# Tuning a minibinder against a *Nosema granulosis* FLYWCH-type domain-containing protein

Target, the FLYWCH-type protein (possibly a single domain): MNEEQKIIWVQSSKKKKNCIYNRYIYRLTRVKHNREIYRCHTKTCKGRIHIFDGKDVIPKHEHNHESLADSEITACKVREEIRSVSSTLPMTPTDIYIMCTEKLDQNEKATLGDSQNVARKET

Starting binder: NQEKEFKKSIKLYFILKKILKQTKSKKLKLILEFIIEYFENYFKKYKHNKKFIKYYLKEKIKSLN

A model of the two together, with the target as the first chain:
Amino acid sequence: MNEEQKIIWVQSSKKKKNCIYNRYIYRLTRVKHNREIYRCHTKTCKGRIHIFDGKDVIPKHEHNHESLADSEITACKVREEIRSVSSTLPMTPTDIYIMCTEKLDQNEKATLGDSQNVARKET
Amino acid sequence: NQEKEFKKSIKLYFILKKILKQTKSKKLKLILEFIIEYFENYFKKYKHNKKFIKYYLKEKIKSLN
């Protein structure tokens, strides 16, 4: 499986454009006529890529830290999906909590403990 | 009912902040940070609401114990 050729777009706000490429998170720092320049989201890292036409990636500087684990990439994808849904439908904080946590594994749900009971109570 | 949502969401908020500080799971940290940010943005809309303020202060005092 060749994941280094796949860009996963993760936008946190109107003016913040982030992506995951080759298991690293990048933030948009500069836009030129023919390319966008993305720097590693980790502030102490000089990792950098240039993206042409929204699809062609050229790495410009290496990272100084380990890449994301699969579980962290999955979390970023879930966050982006919920952000998209919440921008089109009015959702309460309780709704967001339930959506974000319903697919977590047994150990993660155990860690959430009392918060699950609070979210489910109607009284 | 908005009052019921205030009570529930404020209680959740303080529980989740505590869990965020204690968990070692990077995945759970990412998810909790998103949820907490959403809660805080929602709460800003009601920072002058008397019922919200009352419930928020009540739960904040509990969280200090």

Every structure and change in binding described here is computed, not measured.

## Mutant 1

After changing leucine 12 to valine and threonine 23 to serine, the binder is predicted to hold the target more loosely than the starting design, which remains the incumbent. Val12 keeps the target's Tyr97 and Val118 but trades Ser115 for Ala119, while Ser23 loses a faint contact with target Thr111. Either substitution could be responsible.

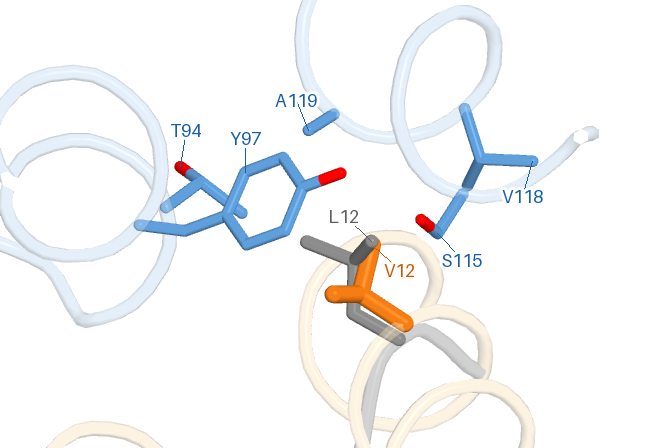
Leucine 12 (gray) to valine (orange), with target Tyr97, Ser115, Val118 and Ala119 in blue. Throughout, dashed lines are the polar contacts of just the one model drawn; the description keeps to bonds found in a majority of the models.

## Mutant 2

Changing leucine 16 to phenylalanine seems to hurt predicted binding badly. Both side chains rest against target Tyr97, so the contacts leave the loss unexplained, though the ring may be too bulky.

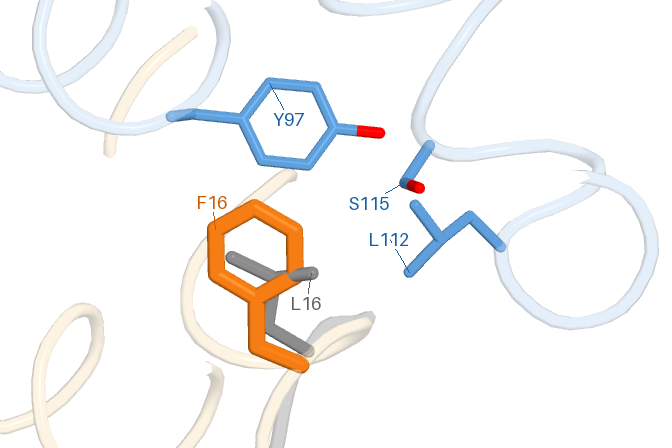
Leucine 16 to phenylalanine, with target Tyr97, Leu112 and Ser115.

## Mutant 3

Serine 9 to histidine likely makes a far looser binder, by prediction. Ser9 lies against target Pro93, whereas the mutant cannot be placed reliably on the target. Perhaps a rigid ring does not fit here.

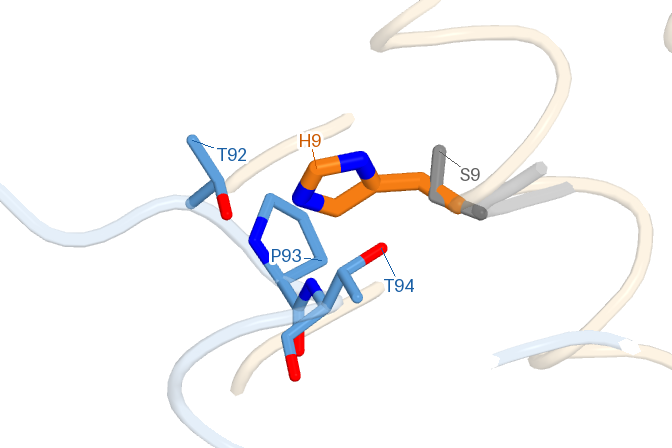
Serine 9 to histidine, overlaid on the incumbent's pose, with target Thr92, Pro93 and Thr94.

## Mutant 4

If lysine 27 to histidine and tyrosine 42 to leucine are introduced, binding is expected to weaken sharply. In the incumbent, Lys27 meets target Ser71 and forms a salt bridge with Glu108, while Tyr42 covers target Pro93. The mutant has no dependable modelled complex, and the two effects cannot be separated.

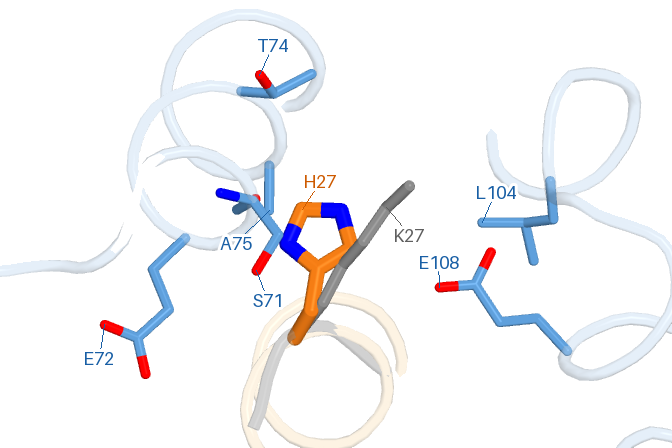
Lysine 27 to histidine, overlaid on the incumbent's pose, with target Ser71 and Glu108.

## Mutant 5

In the model, leucine 32 to valine leaves the binder about as sticky as before. Both hydrophobic side chains only graze target Leu112, so shortening presumably costs little. The incumbent keeps Leu32.

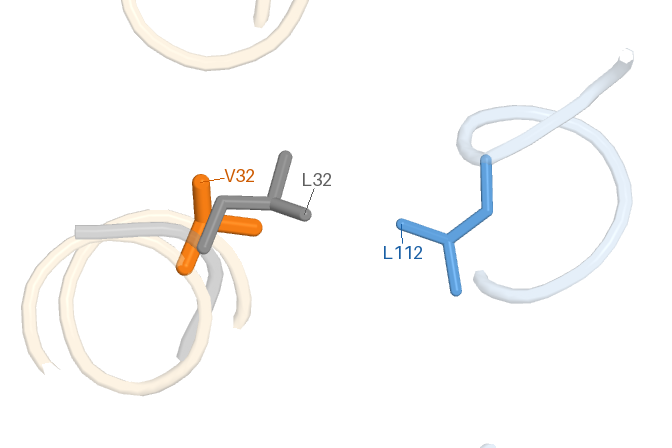
Leucine 32 to valine, with target Leu112.

## Mutant 6

After leucine 16 to arginine and phenylalanine 39 to glutamine, the predicted grip is far looser than the incumbent's. Leu16 and Phe39 contact the target's Tyr97 and Pro93, respectively, but the mutant finds no convincing placement. Polar replacements plausibly suit these ring surfaces poorly, though neither is tested alone.

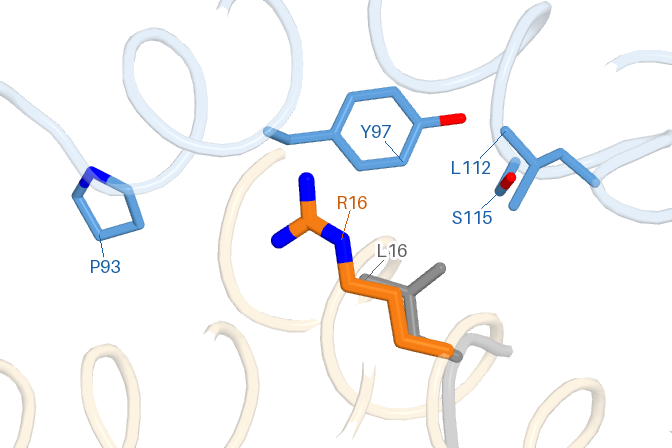
Leucine 16 to arginine, overlaid on the incumbent's pose, with target Pro93, Tyr97 and Leu112.

## Mutant 7

The leucine 12 to glutamate substitution appears very damaging to computed binding. Packing against target Tyr97, Ser115 and Val118 gives way to a hydrogen bond with Thr94, and the binder's Glu5 loses its own bonds to that threonine. A carboxylate seems a poor exchange for hydrophobic coverage, and the starting design stays.

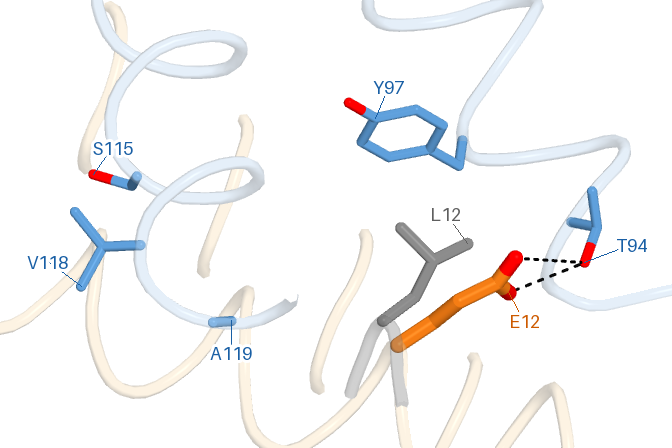
Leucine 12 to glutamate, with target Thr94, Tyr97, Ser115 and Val118.

## Mutant 8

Serine 9 to glutamate with phenylalanine 34 to proline is predicted to make a tighter binder, which becomes the incumbent. Glu9 retains target Pro93 and hydrogen-bonds to both the backbone and side chain of Thr94, as the binder's Glu5 gives up contacts there.

Pro34 keeps target Arg79 but loses Ile82 and Cys100. Meanwhile, the binder's Glu37 gains a salt bridge with Arg79, and its Tyr38 reaches Ile82. Proline usually strains a helix, so these new contacts may be compensating, but neither substitution can claim the gain alone.

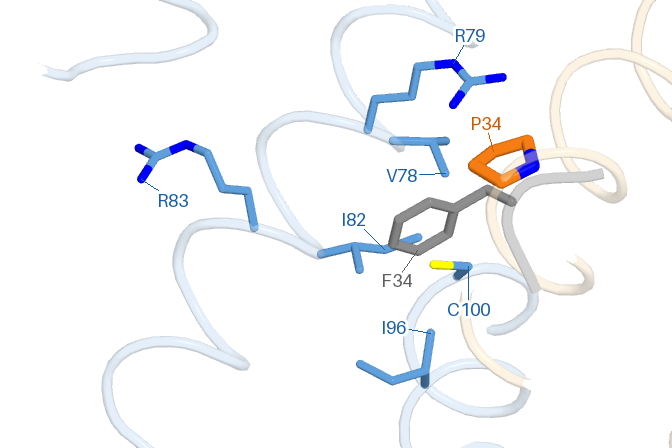
Phenylalanine 34 to proline, with target Arg79, Ile82 and Cys100.

## Mutant 9

If proline 34 to methionine and phenylalanine 39 to tyrosine are introduced, predicted binding weakens, so neither is kept. Met34 adds target Ala75 and Val78 to the Arg79 contact, and Tyr39 stays on target Pro93. The binder's Lys8 loses its hydrogen bonds to the backbone of target Ala119 and Lys121. This pair alone cannot show which substitution costs more.

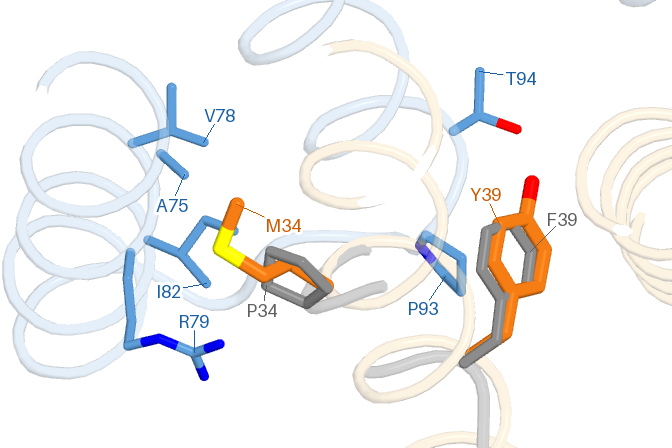
Proline 34 to methionine and phenylalanine 39 to tyrosine, with target Ala75, Val78, Arg79 and Pro93.

## Mutant 10

As modelled, glutamine 2 to isoleucine with tyrosine 38 to phenylalanine renders the binder scarcely more or less sticky, and the incumbent stands. Neither residue at position 2 engages the target consistently. Phe38 preserves packing with target Ile82, Ser86, Pro93 and Ile96 but lacks the hydroxyl that bonds to the backbone of Met91.

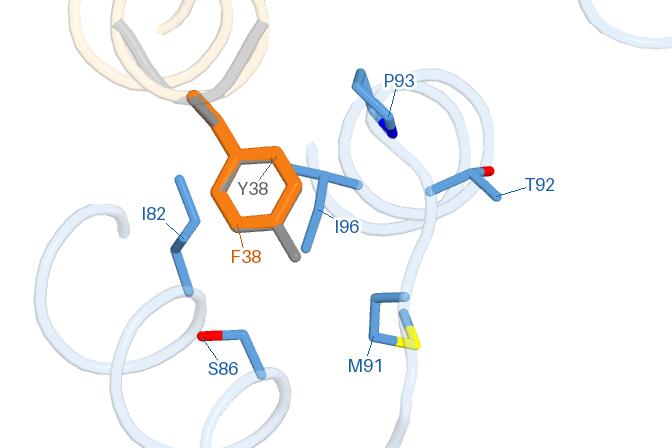
Tyrosine 38 to phenylalanine, with target Ile82, Met91, Pro93 and Ile96.

## Mutant 11

After tyrosine 38 to phenylalanine alone, the binder is expected to hold on about as tightly as the incumbent. Again the packing survives and the hydrogen bond to target Met91 disappears, suggesting that the ring matters more than its hydroxyl. Tyr38 is retained.

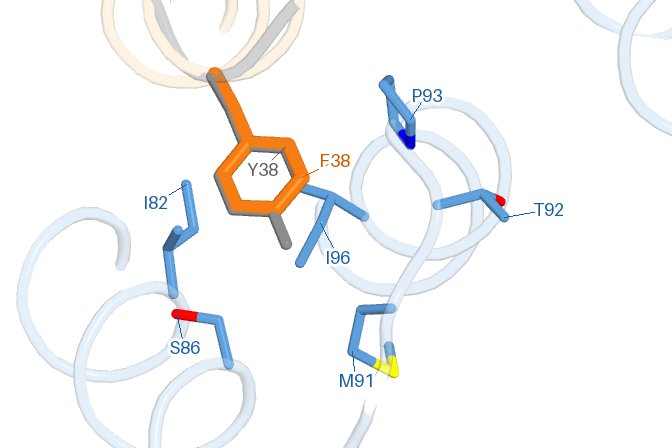
Tyrosine 38 to phenylalanine, with target Ser86, Met91 and Pro93.

## Mutant 12

Changing leucine 30 to glutamine and isoleucine 31 to leucine seems to do little to predicted binding. Gln30 keeps the target's Ser71, Glu72 and Ala75, while Leu31 exchanges target Thr74 for Val78, Cys100 and Leu104. Wider contact need not bring a gain, and the pair is dropped.

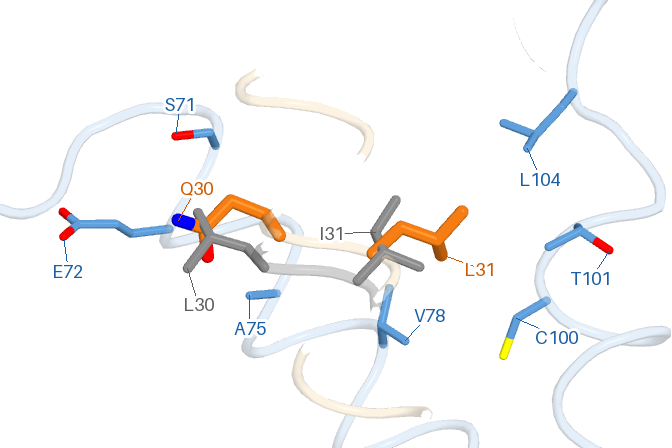
Leucine 30 to glutamine and isoleucine 31 to leucine, with target Glu72, Val78, Cys100 and Leu104.

## Mutant 13

Proline 34 to leucine is computed to make a tighter binder, and this mutant becomes the incumbent. Where proline reaches only target Arg79, leucine also covers Ala75 and Val78. Hydrophobic packing and a more regular helix may both contribute. Methionine makes the same contacts in mutant 9, which casts suspicion on the accompanying Tyr39.

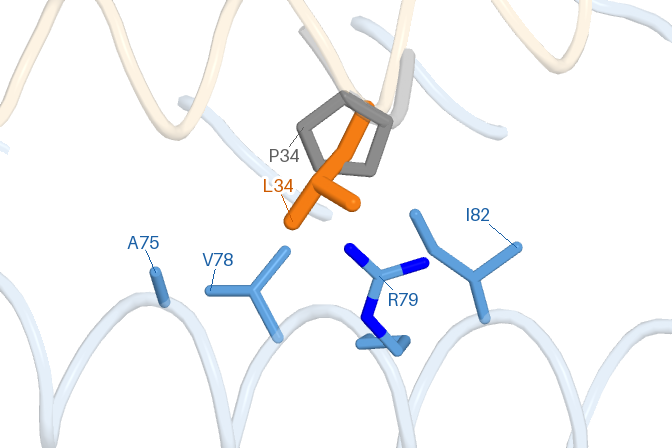
Proline 34 to leucine, with target Ala75, Val78 and Arg79.

## Mutant 14

If leucine 32 is changed to lysine, predicted binding falls steeply. Lys32 settles against target Leu112, which leucine only brushes, and the binder's Leu12 loses target Val118. Since valine is tolerated, this position may need hydrophobic character, perhaps to support the binder's own fold. Leu32 stays.

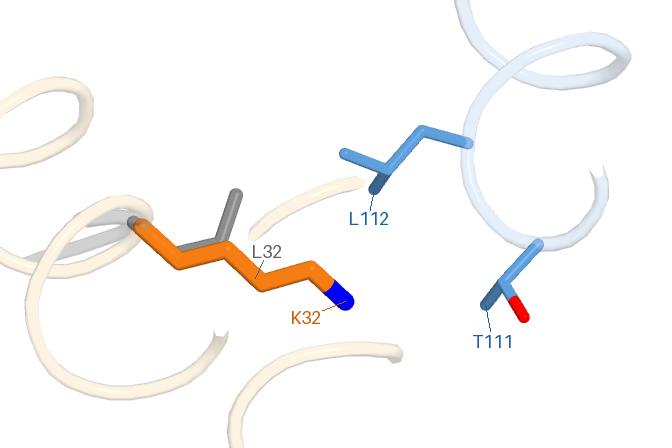
Leucine 32 to lysine, with target Thr111 and Leu112.

## Mutant 15

Glutamate 9 to serine with lysine 27 to leucine leaves the modelled binder about as sticky as the incumbent, which is kept. Ser9 gives up the hydrogen bonds to target Thr94, but the binder's Glu5 takes them over. Leu27 trades the salt bridge with target Glu108 for packing against Thr74 and Leu104. Each loss may thus be offset.

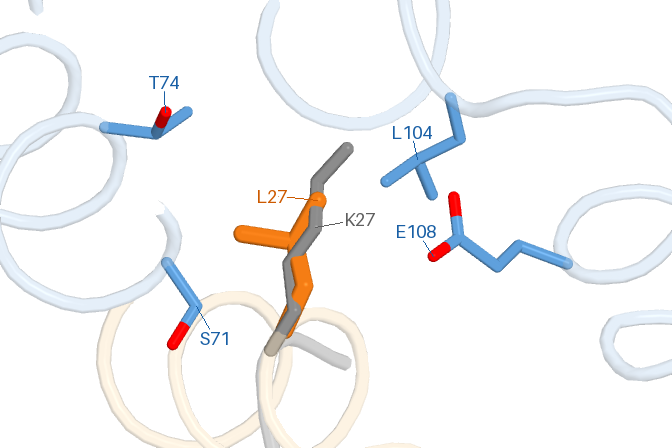
Lysine 27 to leucine, with target Ser71, Thr74, Leu104 and Glu108.

## Mutant 16

After phenylalanine 39 to tyrosine alone, the binder is predicted to hold on more loosely, so Phe39 stays. The ring still meets target Pro93, but the binder's Glu9 loses its hydrogen bonds to target Thr94, and its Lys8 loses the bond to target Ala119. The added hydroxyl may shift how the binder sits, which could also explain mutant 9.

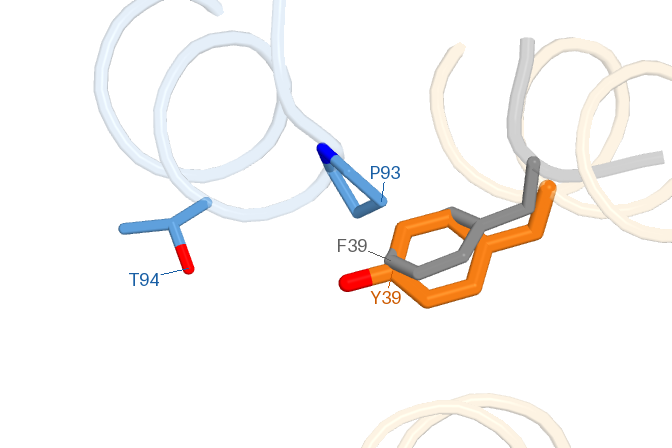
Phenylalanine 39 to tyrosine, with target Pro93 and Thr94.

## The resulting design

The best design is mutant 13, predicted to bind far better than the start. Its net substitutions are serine 9 to glutamate and phenylalanine 34 to leucine.

Final binder: NQEKEFKKEIKLYFILKKILKQTKSKKLKLILELIIEYFENYFKKYKHNKKFIKYYLKEKIKSLN

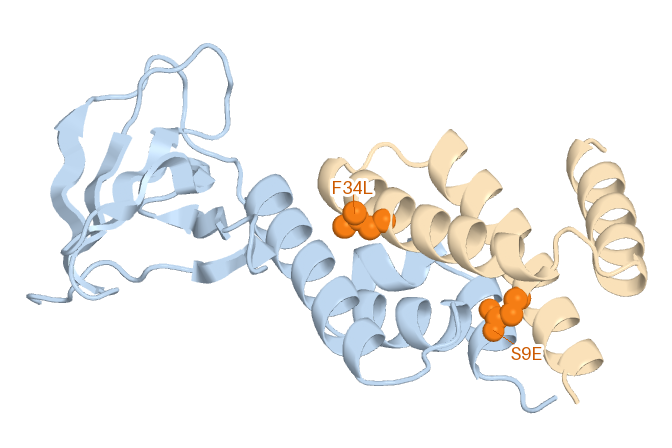
The final complex, with the target pale blue, the binder pale orange and the substituted Glu9 and Leu34 side chains as orange spheres.

## What this target wants

On the binder's first helix, the predictions favor leucines at 12 and 16 against target Tyr97, with Leu12 also covering Ser115 and Val118. They also favor a glutamate that hydrogen-bonds to target Thr94, supplied from position 9 or apparently from 5.

On the second helix, they favor leucine over proline at 34, against target Ala75, Val78 and Arg79. Aromatic residues at 38, 39 and 42 surround target Pro93, with the hydroxyl optional at 38 and unfavorable at 39. Position 32 accepts leucine or valine, and positions 27, 30 and 31 show some latitude, though only in paired substitutions.

The predictions argue against charge at binder positions 12 (glutamate) and 32 (lysine), and against rings at 9 (histidine) and 16 (phenylalanine). They also disfavor the pairs Val12 with Ser23, His27 with Leu42, and Arg16 with Gln39.